Side-chain substitutions in a minibinder against a DUF3052 protein

The target was a DUF3052 domain-containing protein from Planctomycetota, and the sequence used may represent a single domain of it. Its binding site combined strands and loops with a short helical stretch. The binder was a 94-residue minibinder.

Target sequence: MAMESACHLKVGKERYEGKARMEADHIDFAGSTKYRFRIAELTAPRQEGPVVLFGFHGNTVSIDLHSEKTATHWIEHMLHPRTLADKLGIRDGQTIRIMNIDDPAFMNSLHNKSARVVHNGESRCDLVMLGVERASELRQIEDLCENLESDGAIWVVLPKSVRTVTKANVHAAAREAGLTPVEVVDFSETQAAHKIMRPAHARAKRATAKAR

Starting binder: DDDDFDDEHTPDTPEGRAYRRELRRRFREALAQFPPELRRNRRFRRNLRRFVRHGFVPVPNTLKPGVNAAGSQVYIEFRSPQGVIFPITINTSQ

Here is the predicted structure of the unmutated complex.
Amino acid sequence: MAMESACHLKVGKERYEGKARMEADHIDFAGSTKYRFRIAELTAPRQEGPVVLFGFHGNTVSIDLHSEKTATHWIEHMLHPRTLADKLGIRDGQTIRIMNIDDPAFMNSLHNKSARVVHNGESRCDLVMLGVERASELRQIEDLCENLESDGAIWVVLPKSVRTVTKANVHAAAREAGLTPVEVVDFSETQAAHKIMRPAHARAKRATAKAR
Amino acid sequence: DDDDFDDEHTPDTPEGRAYRRELRRRFREALAQFPPELRRNRRFRRNLRRFVRHGFVPVPNTLKPGVNAAGSQVYIEFRSPQGVIFPITINTSQ
């Protein structure tokens, strides 16, 4: 649920009255001007009474929310956001293969996870993150299953608004590899992630091996 | 270049302008450690700028070819702002 409050904003020496809204990964301000403060790019978030303070791109920012309870709630969210890694189901102890994904916000979201990142196909992995820009790149999905845990998943990350690769292409490639689509999440402003997995009956046999 | 390093969310204050100048400096310093063909690759430059913007620094001498059949990827290790080293494959296709 989004959180919204009337506020007094200070950015450096500039001061504004308006409304601030806490979203999952950013704070939006709307008044006589507009700002977006990406939570992943904030520094030193802290509270002084009803005021939330942090650094952003060289500026000291303060947002007076007129409520100490609201400020406490916003600080807690800023310190423990539901990250992209969380939305992708990335958990401590997993091995994750990352291919053709060069998104620093995603990589940074892994910081709070004790997940092992690998770049080759020789390790057993719980998740494969596969970036694609063209439908022809989906042919590799079948080979990726060779070292994928039986309850593992492939997240296919593709642009939202191009014709070179579509959701239908991902579904067809999944079918050819014996996988089924199970979920879609927003990966970034320009990309969506499509989760594909083995059918449920094929997944159950490997759960006990991961407990180690 | 500077035009490709545009970030509309940075406040237009003296501090924000100094922040953008520092990012450009860090980007050029990071870029200088790579071979000329990568330094001229528009896609590589765009991706490197994004990592620099998020506080990542390429670890020297970790560059090697990626594993894709097309040869359009490179492998680089980056140090995160928290000091964690991540192996990253960057797309260089144009």

The binder's N-terminal loop lay against target Arg36, Arg38 and the segment from Phe56 to Asn59, while its third helix and its strands faced the region from target Asn100 to His119. All structures and effects reported here came from computational prediction, not from experiment. Each candidate was built from, and compared with, the best design so far, called the incumbent.

The first candidate combined P11Y and P81A. Binder Pro11 had rested against target Val11, Tyr35, Phe56 and Asn59, whereas Pro81 only grazed target Asn108. Predicted binding was much weaker, and the starting design remained the incumbent. No reliable pose emerged. Tyrosine may have been too large for the site that held Pro11, although removing either proline could also have loosened a loop.

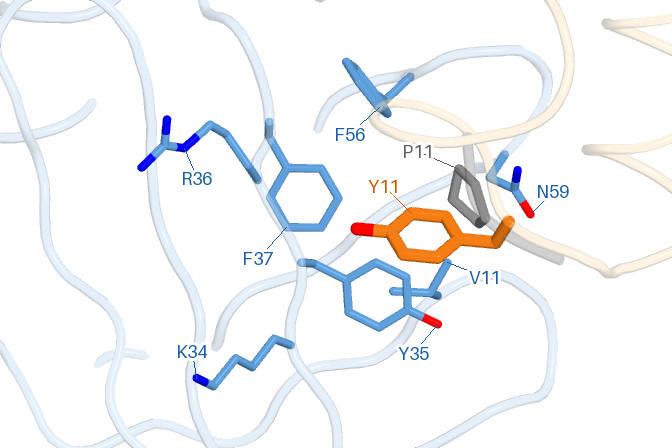
P11Y is overlaid on the earlier design's pose near target Val11, Tyr35, Phe56 and Asn59, with the old side chain gray, the new one orange and target residues blue. Throughout, dashed lines are the polar contacts of just the one model drawn; only those that persist from model to model count as bonds in the text.

The next substitution, V67M, altered a binder loop residue that had no consistent contact with the target. The prediction was essentially unchanged, and the substitution was not kept. The longer methionine just reached target His119, apparently too lightly to matter.

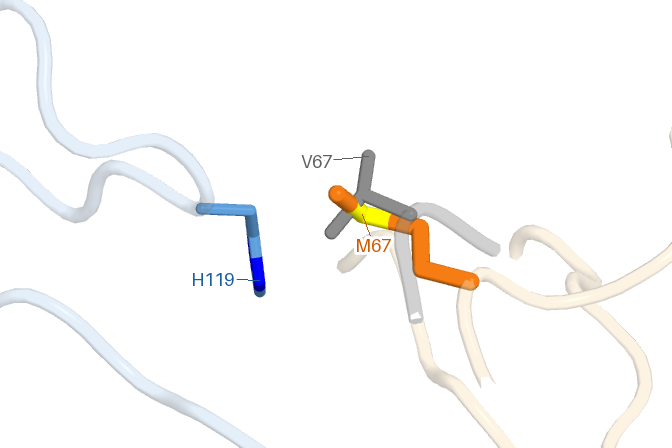
V67M is shown with target His119.

N47D and I90E were tested together. Asn47, in the binder's third helix, had hydrogen-bonded to target Asp102, which Ile90 in the second strand only brushed. This candidate came out about level in the prediction and was set aside. Asp47 lay against target Asp102 and near Glu133, both of like charge, and Glu90 made marginal contact with target Asn100 and Ile101. New salt bridges from binder Arg43 and Arg46 to target Glu137 and Glu133, respectively, may have offset the repulsion and the hydrogen bonds that were lost.

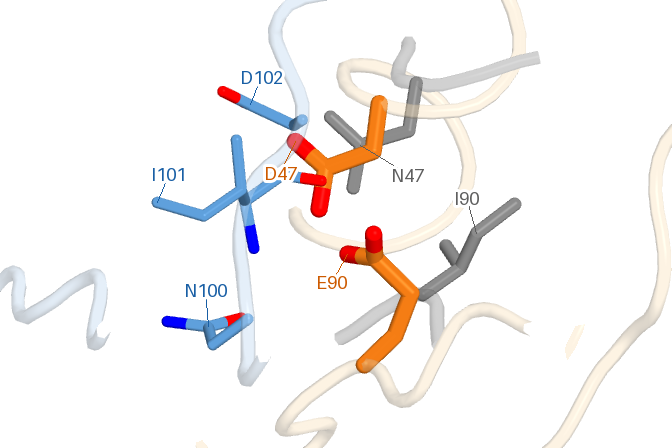
N47D and I90E are shown with target Asn100, Ile101 and Asp102.

Another candidate carried V84Q and I88V, both in the binder's second strand. Val84 had made no lasting target contact, and Ile88 had packed against target Met107. The pair was expected to enhance affinity, and this design became the incumbent. Gln84 reached target His111, while the smaller Val88 sat against target Asp102. The longer reach of glutamine or a better fit of valine could account for the gain, but the two were not tested separately.

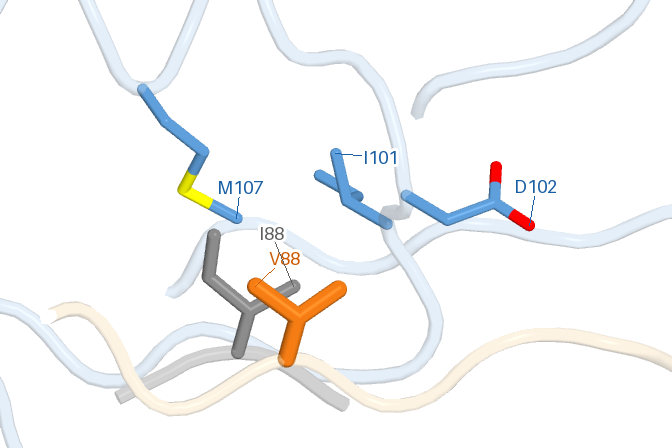
I88V is shown with target Ile101, Asp102 and Met107.

F51L and F56Y changed two binder phenylalanines beside the target helix. Phe51 had lain against target Asp102 and Pro104, and Phe56 against target Pro104, Met107 and Asn108. The result was a large predicted loss, so neither was retained. The complex could not be modelled with confidence. Leucine lacks a flat ring and tyrosine adds a hydroxyl, so either conservative change might have spoiled a close fit around target Pro104.

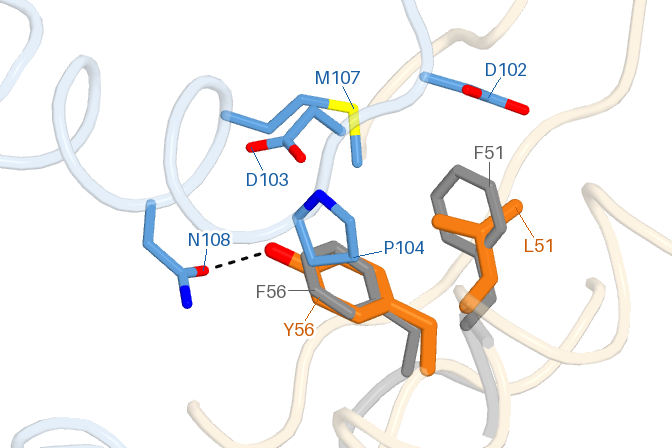
F56Y and F51L are shown with target Asp102, Pro104, Met107 and Asn108.

Y19N was then paired with Q73N. Tyr19, in the binder's first helix, had both packed against and hydrogen-bonded to target His57, and Gln73 in the first strand had hydrogen-bonded to target Asn100. The candidate fell far behind in the prediction and was dropped. It gave no dependable pose. Both replacements were shorter and may have failed to reach their partners, and Y19N also removed an aromatic surface.

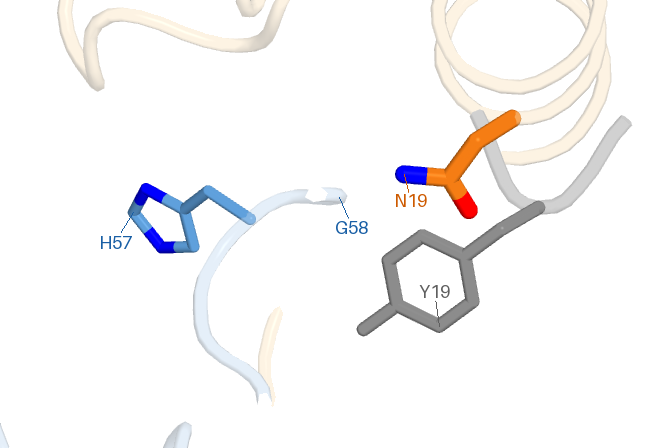
Y19N is shown with target His57 and Gly58.

In the candidate with H9E and F56W, the replaced binder residues were His9, which had lain along target Arg36 and Arg38, and Phe56, which had covered target Pro104, Met107 and Asn108. These substitutions were expected to reduce affinity sharply, and the incumbent stood. The binding arrangement was too uncertain to assign contacts. Glutamate might seem suited to neighbouring arginines, but any charge benefit was presumably outweighed by losing the histidine ring, by the bulk of tryptophan, or by both.

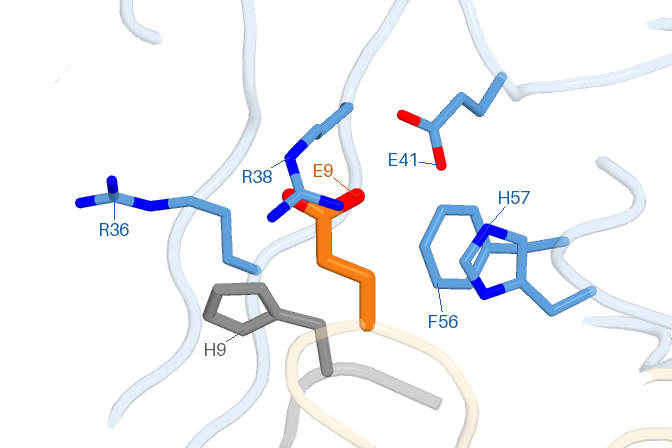
H9E is overlaid on the earlier design's pose near target Arg36, Arg38 and Glu41.

F51R and Q84S replaced binder Phe51, which touched target Asp102 and Pro104, and binder Gln84, which touched target His111. Predicted binding was weaker, and both were discarded. Arg51 stayed against target Asp102 and hydrogen-bonded to the backbone of Ile101, but no longer packed on Pro104. Ser84 had no stable contact, and the distant binder residues His9, Glu15 and Tyr19 also lost interactions. The new polar contacts, including salt bridges from binder Arg43 and Arg46, apparently did not make up for these losses.

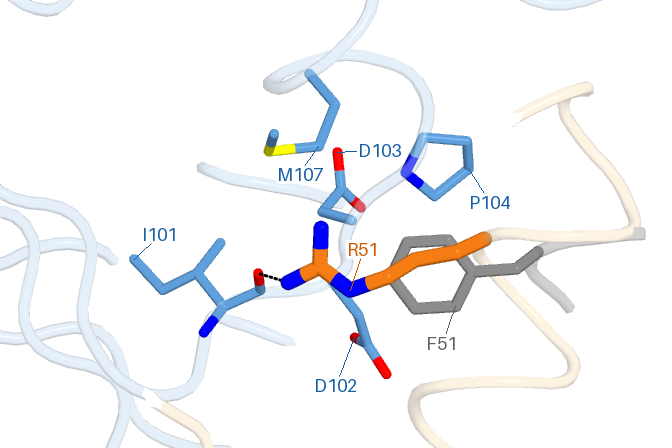
F51R is shown with target Ile101, Asp102, Pro104 and Met107.

The following candidate introduced R53M and N91E. Binder Arg53 had been close to the similarly charged target Arg38, and binder Asn91 had formed a hydrogen bond to target Asn100 and a backbone one to Asp102. The pair was expected to hurt binding and was not carried forward. Met53 removed the charge conflict but found no regular partner. Glu91 contacted target Asn100, including through a backbone hydrogen bond, but lay near the acidic Glu137. That repulsion, along with the lost salt bridge from binder Arg50 to target Asp103, may have outweighed any relief at position 53.

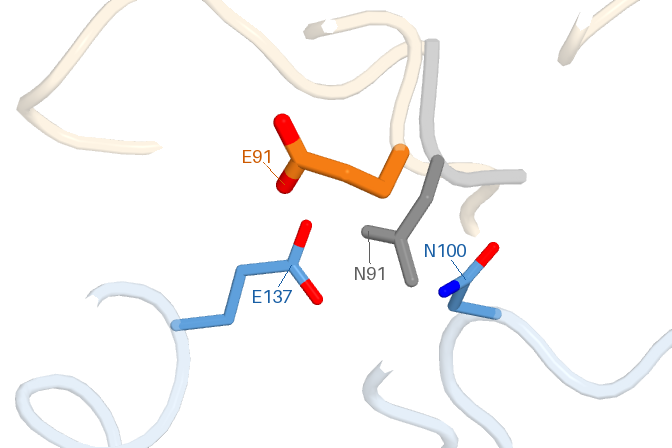
N91E is shown with target Asn100 and Glu137, with the old binder overlaid on the new pose.

P87L was made alone, at a proline in the binder's second strand that had no persistent target contact in the incumbent. Predicted binding was much stronger, and the candidate became the new incumbent. Leu87 packed against target His119 and formed a backbone hydrogen bond with it. Binder Phe51 also gained contact with target Met107, while Tyr19, Asn47 and Gln73 lost hydrogen bonds to the target. Proline restricts the backbone and lacks an amide hydrogen, so leucine probably allowed a more regular strand that sat better on the target.

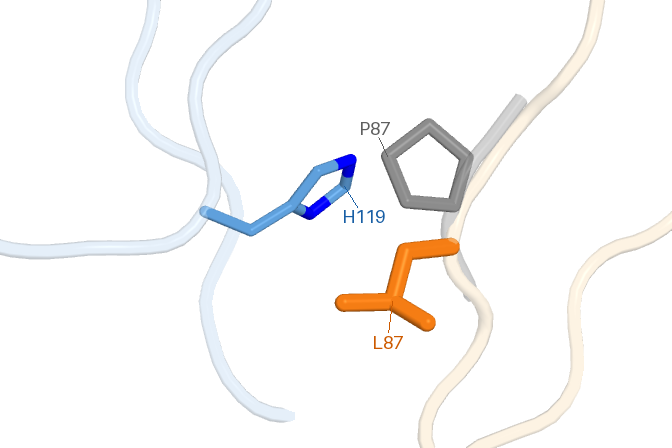
P87L is shown with target His119.

D6G and Q82F both fell in binder loops. Asp6 had not engaged the target consistently, and Gln82 had rested on target His111. Together they gave a predicted gain, and both entered the incumbent. Gly6 likewise had no steady contact, but Phe82 spanned target Asn108 and His111. Binder Pro81 also settled against Asn108, and binder His9 gained a hydrogen bond to the backbone of target Arg36. Broader coverage of the target helix by an aromatic ring was a plausible cause, although the glycine could also have contributed.

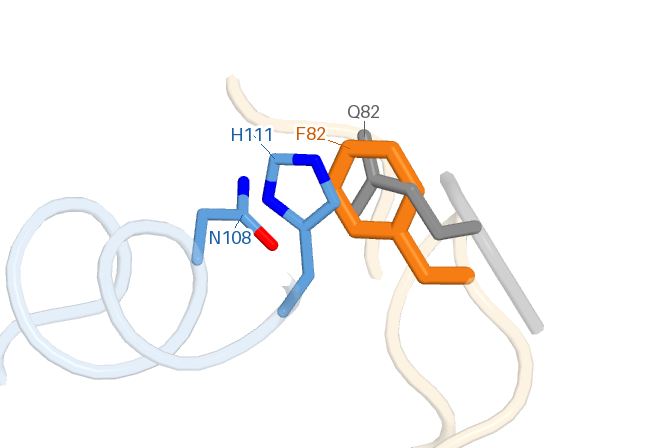
Q82F is shown with target Asn108 and His111.

R21A and N47K replaced binder Arg21, a first-helix residue with no regular target contact, and Asn47, which by then only grazed target Asp102. No appreciable change in affinity was predicted, and the incumbent was retained. Ala21 stayed clear of the target, while Lys47 packed against Asp102 and formed a salt bridge with it. Since the candidate with aspartate here had also been neutral, charge at position 47 seemed to matter little, perhaps because water screened it.

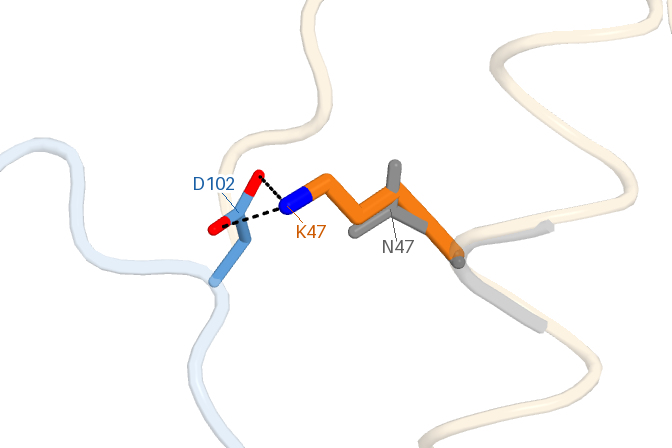
N47K is shown with target Asp102.

F82H was combined with F86D. Binder Phe82 had covered target Asn108 and His111, and Phe86 in the second strand had sat among target Ile98, Met107, Leu110 and Val117. Affinity was expected to drop steeply, and neither substitution was adopted. His82 made only glancing contact with Asn108 and His111. Asp86 touched Met107 and hydrogen-bonded to His111, but left the rest of the hydrophobic patch. Placing a small charged group beside that nonpolar surface was probably costly, though reduced packing at position 82 may have shared the blame.

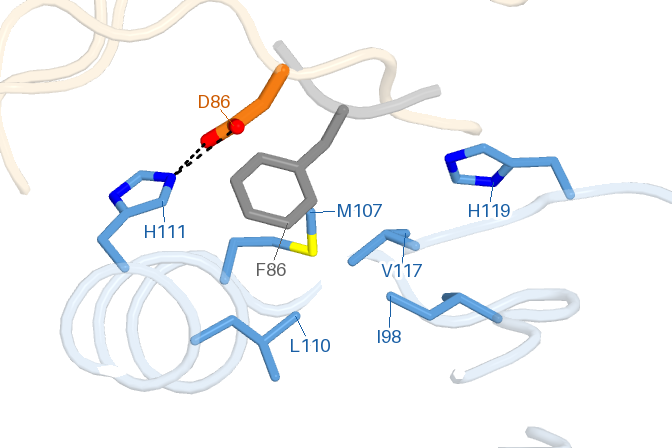
F86D is shown with target Ile98, Met107, Leu110, His111 and Val117.

F82Q and L87P restored two starting residues, replacing binder Phe82 on target Asn108 and His111 and binder Leu87 on target His119. The candidate came out far behind in the prediction and was rejected. Gln82 kept only the His111 contact. Pro87 retained both the packing and the backbone hydrogen bond with His119, so those contacts alone did not explain the earlier advantage of leucine. Binder Phe51 lost target Met107 and binder His54 lost its backbone hydrogen bond to target Asn108, suggesting a poorer fit along the helix.

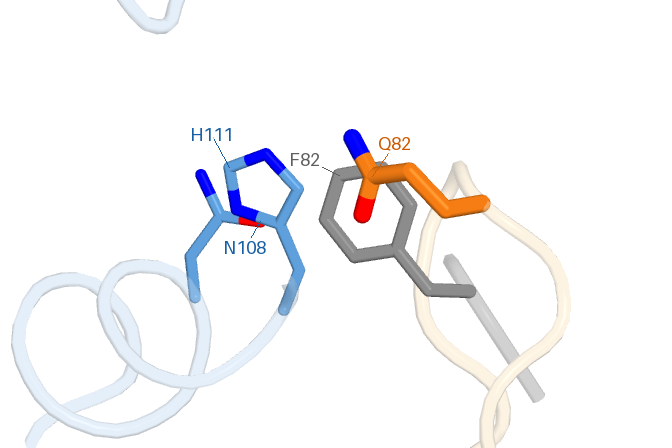
F82Q is shown with target Asn108 and His111.

T13Y and F56W were introduced together. Thr13, in the binder's N-terminal loop, had packed against and hydrogen-bonded to target Asn59, and binder Phe56 had contacted target Pro104, Met107 and Asn108. A large loss was predicted, leaving the incumbent in place. The binder shifted on the target, with Tyr13 lying against target Tyr35 instead of Asn59. Trp56 kept Met107 and hydrogen-bonded to Asn108 but lost Pro104. Binder His9, Thr10 and Pro11 also lost contacts, so one or both larger rings may have pushed the binder out of position.

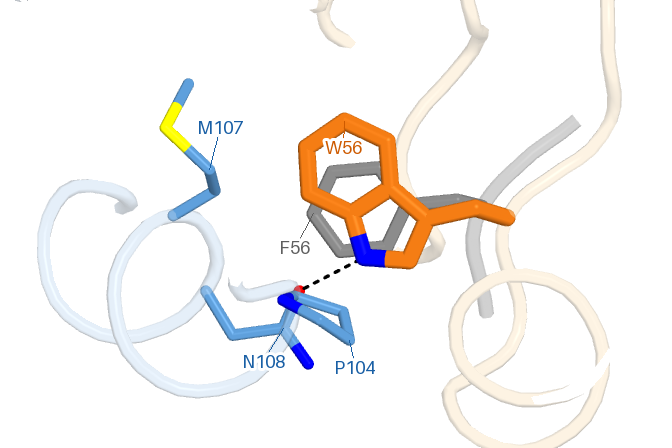
F56W is shown with target Pro104, Met107 and Asn108.

The best design overall carried D6G, Q82F, V84Q, P87L and I88V. Its predicted binding was far stronger than that of the starting design, and its interface was modelled with confidence.

Final binder: DDDDFGDEHTPDTPEGRAYRRELRRRFREALAQFPPELRRNRRFRRNLRRFVRHGFVPVPNTLKPGVNAAGSQVYIEFRSPFGQIFLVTINTSQ

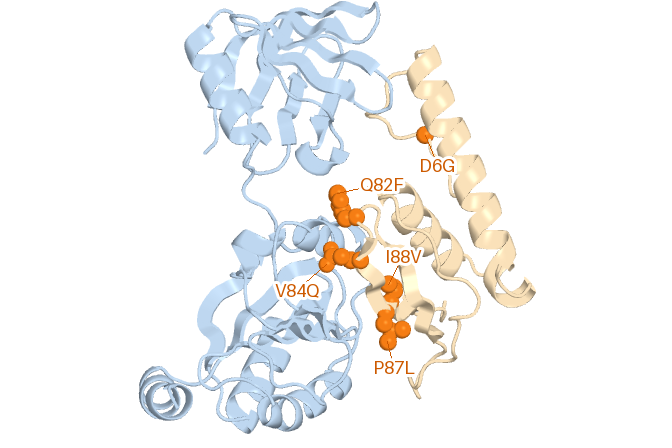
The final complex is shown with the target pale blue, the binder pale orange and the side chains that differ from the start as orange spheres.

Overall, the predictions favored close, largely nonpolar coverage of the target helix and the strands beside it. This came from binder Phe51 and Phe56 around target Pro104 and Met107, Phe82 over Asn108 and His111, and Phe86 in the patch formed by Ile98, Met107, Leu110 and Val117. In the binder's second strand, they favored leucine over proline at position 87, beside target His119, the only gain traced to a single substitution. The compact Val88 was favored together with Gln84, although the latter was not among the final contacts.

At the other end of the site, the favored designs kept binder Pro11 against target Val11, Tyr35, Phe56 and Asn59, and the rings of His9 and Tyr19 on target Arg36 and His57. Binder Asp7 paired with target Arg38, and Thr10 and Thr13 supplied small hydrogen-bonding groups for target His57 and Asn59.

The predictions argued against larger rings at binder positions 11, 13 and 56, replacement of Phe51, shorter side chains at 19 and 73, and acidic residues at 9, 86 and 91, though each warning rested on paired substitutions. Changes at positions 21, 47, 67 and 90 made little predicted difference, and an added salt bridge or hydrogen bond did not appear to compensate for lost packing.